A minibinder against cholesterol 24-hydroxylase

The starting design was a 63-residue minibinder that lay against cholesterol 24-hydroxylase from Malacalcyonacea, held mainly by a strand and a helix. All structures, and all verdicts on whether a change helped, hurt or left binding alone, were computed rather than measured.

Target: MDTTGNNLCFTALSIGLNPDVENRLRKEIDTVIGESEEIKAKDIMSMQYLTQVVKESLRLHPPTPALTRRTDKDTLIGSVMIPGDTPIMVNPYAIQTHPDYWEDPHDFKPERFASVENLHPYAYFPFSLGPRRCIAPQLADLQVKLVIARLLKKFKFKLLPGQTLKLAENISFGPVGTVRCTLAFADQH

Starting binder: MKKYDSPSEILKDIDKIKHIVVQVDINNNFKLAYYVDGELISLPLKAKEALEFVGYIIKEIEQ

In the binder's first strand, I20 and V22 formed backbone hydrogen bonds with target P87 and M89. Its second helix laid F53, V54, Y56, V57's predecessor I57 and I58 across a largely hydrophobic target surface that included I77, I88, V90, Y122 and F125. Its first helix rested on target M81 and P83.

1. The first mutant combined A47S and I57V in the second helix. A47 had touched target D100 and Y101, and I57 had sat against target L67, T68, R69 and V90. Predicted binding was improved, and this became the baseline. S47 added a hydrogen bond to D100, while V57 kept the old contacts and also reached target I88. The new hydroxyl, a better fit of the smaller valine, or both could have been responsible.

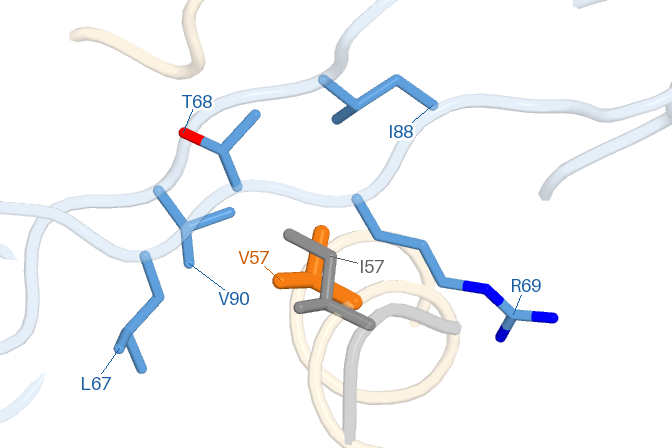
I57V among target L67, T68, R69, I88 and V90, with the old side chain gray, the new one orange and target residues blue. Each close-up shows one of several predicted models, with close polar atoms joined by dashes; the discussion ignores those that don't recur across predictions.

2. V54A and Y56F altered the same helix, where V54 had nestled among target V90, I95, Y122 and F125, and Y56 had lain against target R69, T71, T75, I77 and I88. The pair was predicted to diminish binding sharply. No reliable bound arrangement emerged, so lost hydrophobic bulk and the missing hydroxyl were only candidate explanations.

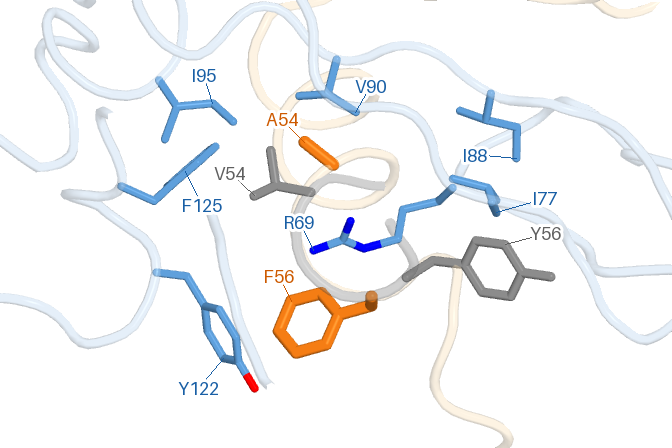
V54A and Y56F with target R69, I77, I88, V90, I95, Y122 and F125.

3. K18R and H19Q fell in the loop before the first strand. K18 had grazed target T86 and P87, and H19 had rested on P87. These substitutions were predicted to boost binding and were carried forward. R18 only brushed P87, Q19 kept the histidine's contact, and binder I17 now met target P83. The loop may have settled more favorably, though neither substitution could be credited alone.

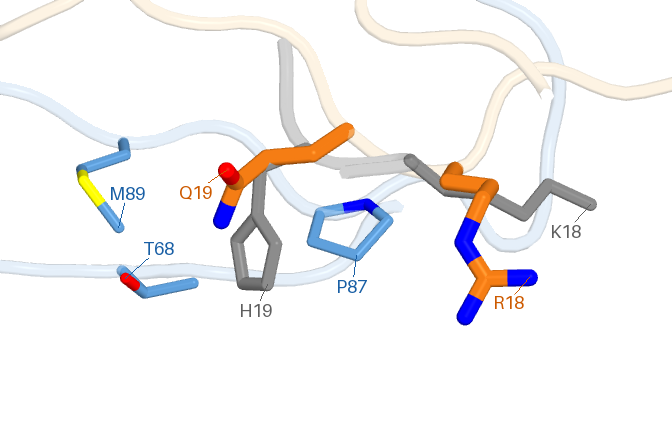
K18R and H19Q with target T68, P87 and M89.

4. V57I restored the original isoleucine where valine had touched target L67, T68, R69, I88 and V90. Predicted binding was reduced, so valine stayed. The I88 contact disappeared, as did one between binder I58 and target S128. This isolated a preference for valine, perhaps because an extra carbon kept the helix from seating as closely.

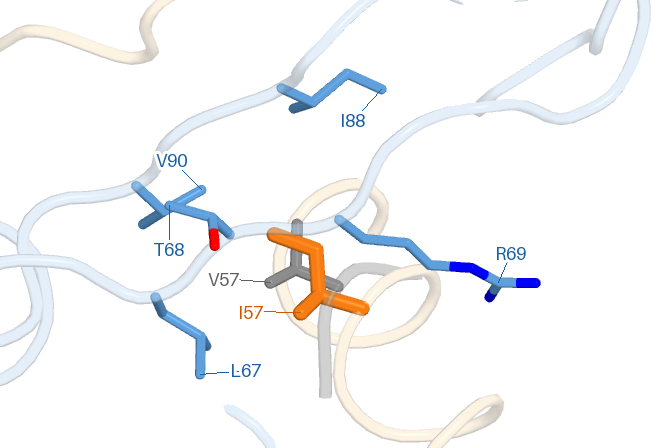
V57I among target L67, T68, R69, I88 and V90.

5. R18M changed a loop residue that had skimmed target P87, and V54P a helical one that had contacted target V90, I95, Y122 and F125. Predicted binding was greatly reduced. M18 remained peripheral, P54 lost I95, and binder E49 lost its hydrogen bond to the backbone of target S79. Proline, which lacks the amide hydrogen a helix relies on, was the likelier culprit.

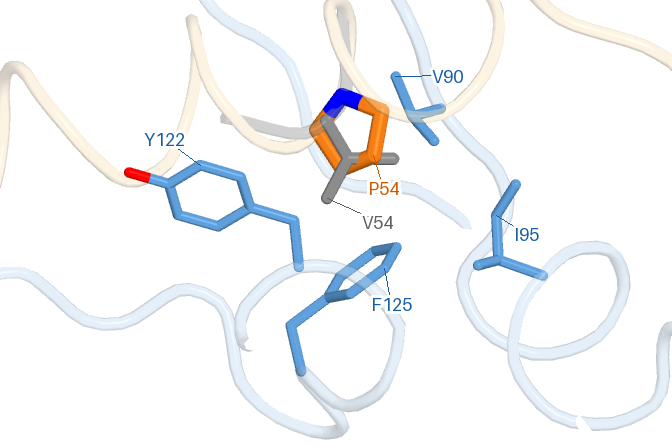
V54P with target V90, I95, Y122 and F125.

6. I14F put an aromatic ring in the first helix, where the baseline's isoleucine had no persistent contact with the target. The substitution was predicted to boost binding and joined the baseline. F14 reached target D74, M81, I82 and P83, and binder I10 picked up target V80. The larger side chain probably bridged a gap that isoleucine had left open.

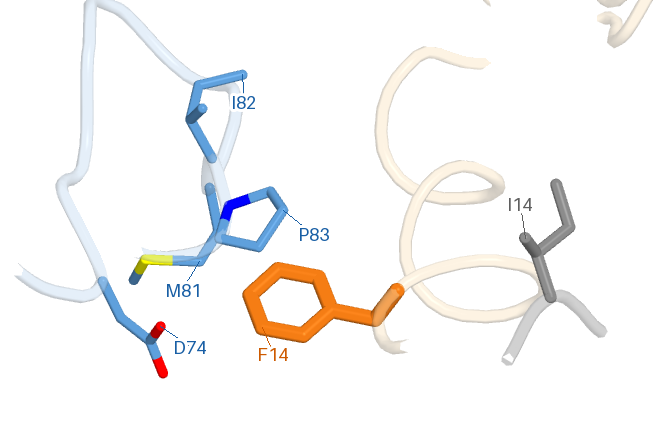
I14F with target D74, M81, I82 and P83, the old binder superimposed on the new pose.

7. V21K and E60K introduced lysines in the first strand, where V21 had leaned on target M89, and after the second helix, where E60 had lightly touched target R69 and R132. Predicted binding was reduced. K21 retained M89, and K60 contacted R69 and formed a salt bridge with target D72, but binder Y56 lost its packing and backbone hydrogen bond with R69. That loss, or lysine's weaker preference for strands, may have outweighed the salt bridge.

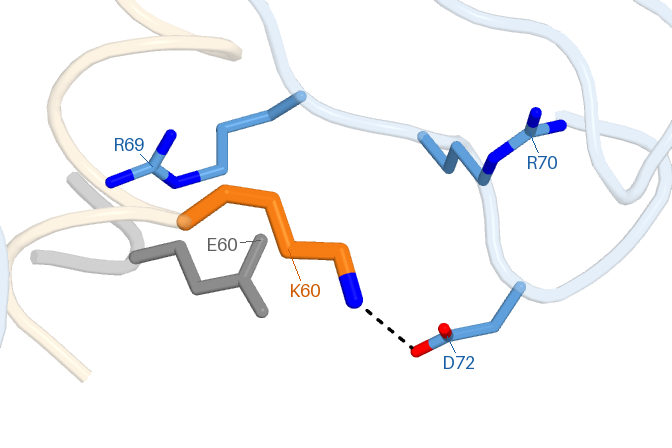
E60K with target R69, R70 and D72.

8. V21K, at the contact with target M89, was next paired with Y56F, whose tyrosine had spanned target R69, T71, T75, I77 and I88. Together they were predicted to diminish binding. K21 still touched M89, while F56 exchanged T75 for target R70. Either the altered ring packing or the loss of a strand-favoring valine could have mattered.

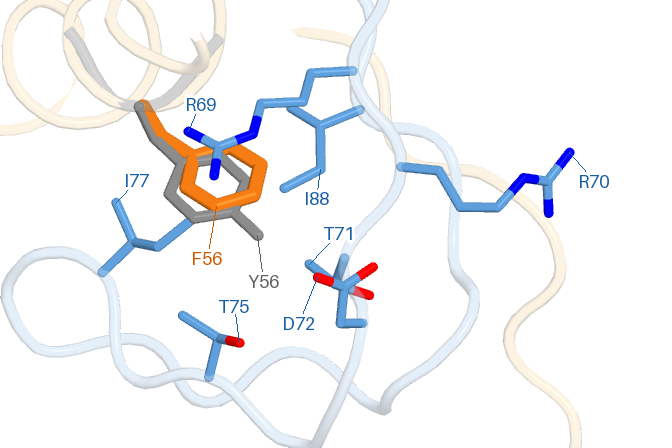
Y56F with target R69, R70, T71, D72, T75, I77 and I88.

9. Another mutant combined V21K, beside target M89, with E49D in the second helix, where glutamate had hydrogen-bonded to the side chain and backbone of target S79. The result was reduced predicted binding. K21 kept M89, and D49 kept those bonds while settling against target G78 and S79. However, binder I10 and L32 both left target V80, so the new contacts may have come at the expense of hydrophobic packing.

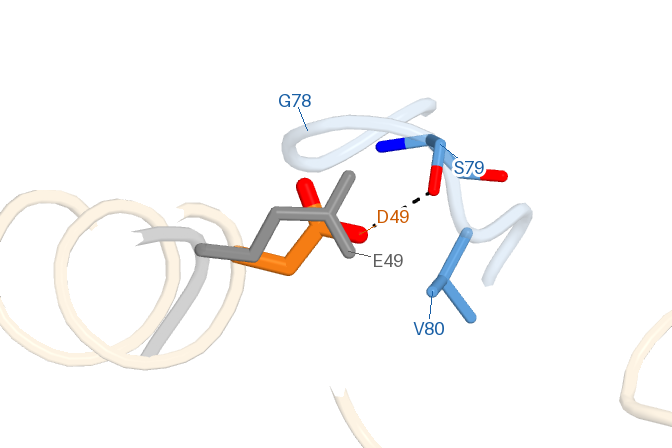
E49D with target G78, S79 and V80.

10. Y56F was then made alone, removing just the hydroxyl from the ring that had lain against target R69, T71, T75, I77 and I88. This was predicted to diminish binding. F56 preserved the backbone hydrogen bond to R69 but no longer reached T75, and binder I10 lost target V80. The hydroxyl apparently helped fill the site, although it had shown no hydrogen bond of its own to the target.

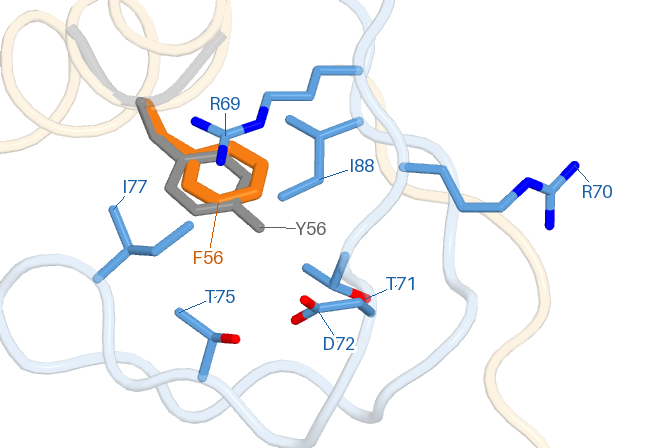
Y56F beside target R69, T71, T75, I77 and I88.

11. I58Y and E60Q lay around the end of the second helix. I58 had contacted target Y122 and F125, while E60 had grazed target R69 and R132. Predicted binding was reduced relative to the baseline. Q60 rested against R69, but Y58 held only Y122, suggesting that a bulky ring fitted this aromatic pair less well than isoleucine.

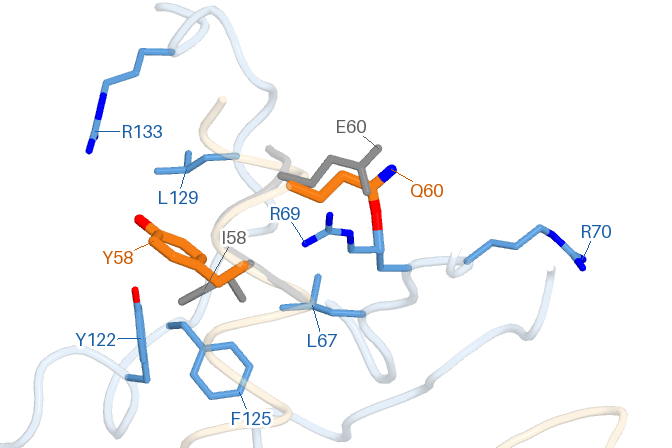
I58Y and E60Q with target L67, R69, Y122, F125 and L129.

12. F14Q replaced the ring covering target D74, M81, I82 and P83, and L51F enlarged a second-helix residue that had touched target Y101, H120 and Y122. The mutant was predicted to diminish binding. Q14 retained only P83, F51 added target A123, and binder S47 lost its hydrogen bond to target D100. The losses at positions 14 and 47 plausibly cost more than F51 returned.

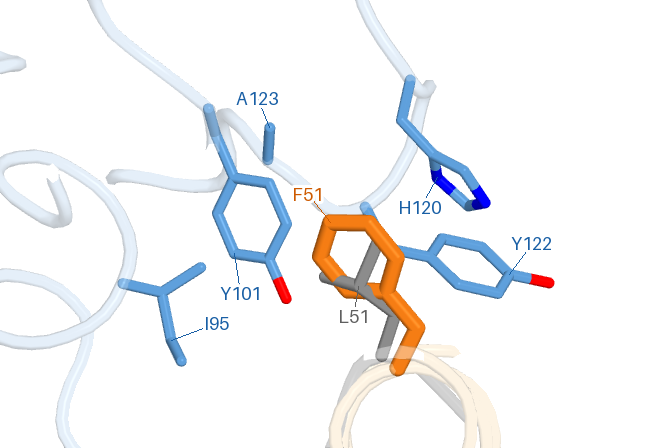
L51F with target I95, Y101, H120, Y122 and A123.

13. V57I and I58Y enlarged neighboring helical residues, the first of which had touched target L67, T68, R69, I88 and V90, and the second target Y122 and F125. Predicted binding was reduced. I57 again missed I88, and Y58 this time held only F125, while binder K59 also lost Y122. The added bulk may have disturbed the seating of the helix.

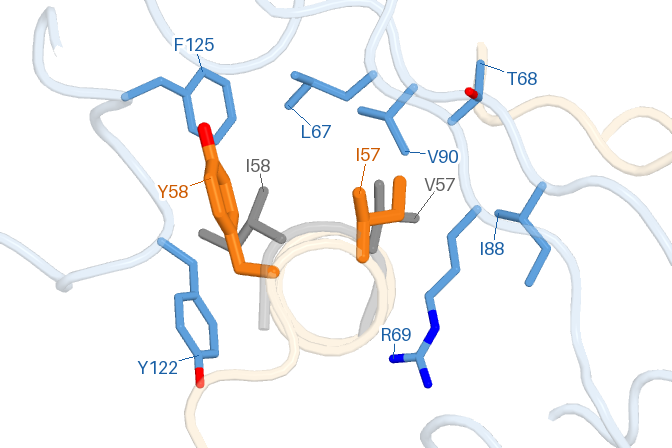
V57I and I58Y with target L67, R69, I88, V90, Y122 and F125.

14. I10Y changed the first-helix contact with target V80, and V57Q the valine lodged among target L67, T68, R69, I88 and V90. The combination was predicted to diminish binding. Y10 found no lasting contact, and binder F53 also lost V80. Q57 hydrogen-bonded to the backbones of R69 and I88, but such bonds may not have repaid the cost of stripping water from an amide.

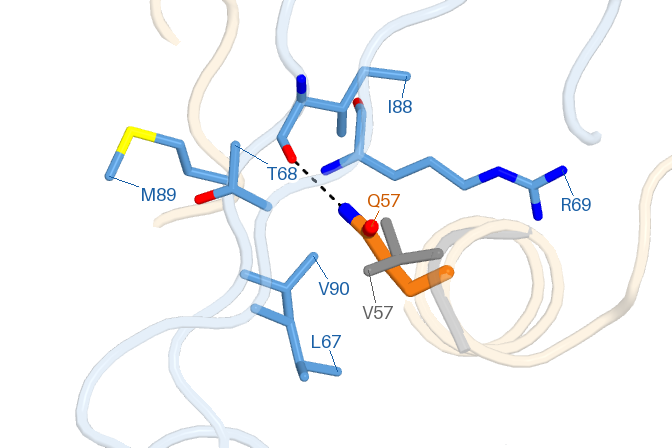
V57Q among target L67, T68, R69, I88, M89 and V90.

15. E49M and Y56S replaced the glutamate bonded to target S79 and the tyrosine lying across target R69, T71, T75, I77 and I88. Predicted binding was severely reduced. M49 merely brushed S79, and S56 scarcely reached I77. Methionine could not reproduce the carboxylate's hydrogen bonds, nor serine the ring's broad surface, so both probably contributed.

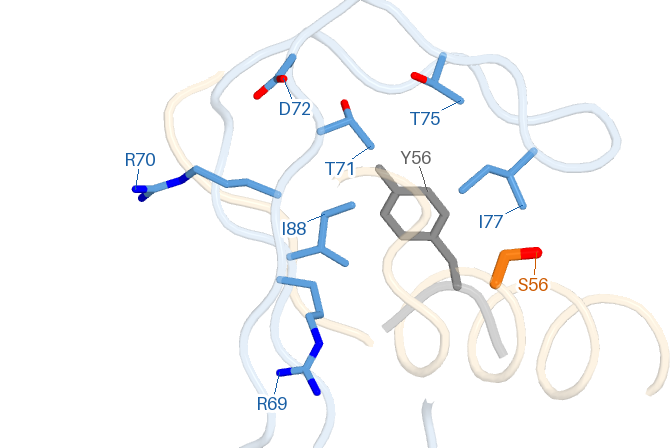
Y56S with target R69, T71, T75, I77 and I88.

The best design overall was mutant 6, carrying I14F, K18R, H19Q, A47S and I57V. Its predicted binding was greatly improved over the start, and its interface was modelled with confidence.

Final binder: MKKYDSPSEILKDFDKIRQIVVQVDINNNFKLAYYVDGELISLPLKSKEALEFVGYVIKEIEQ

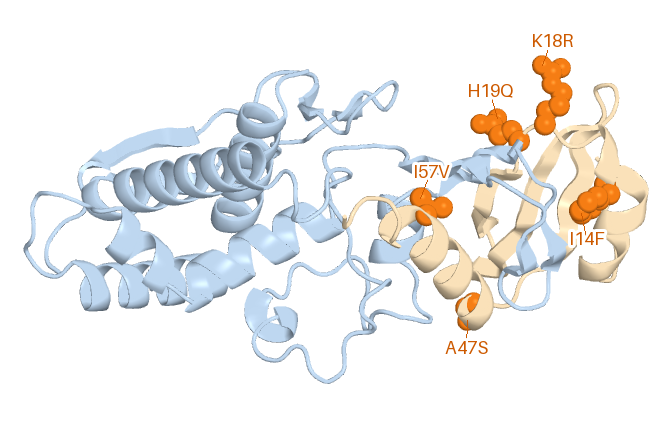
The whole final complex, with the target pale blue, the binder pale orange and side chains that differ from the start as orange spheres.

For this target, the predictions favored a binder that paired its backbone at positions 20 and 22 with target P87 and M89 and laid a closely fitted hydrophobic helix alongside. The clearest binder preferences came from single substitutions: phenylalanine over isoleucine at 14, tyrosine over phenylalanine at 56, and valine over isoleucine at 57. Paired substitutions gave more tentative support to aliphatic side chains at 10, 21, 51, 54 and 58, to hydrogen-bonding S47 and E49, and to R18 with Q19. Binder F30 and F53 also contributed hydrophobic contacts but were never varied.

The predictions most strongly disfavored mutants containing alanine or proline at 54, or serine at 56 together with methionine at 49. Those with lysine at 21 or tyrosine at 58 also fell short. New polar contacts did not rescue predicted binding when existing packing was lost along the way.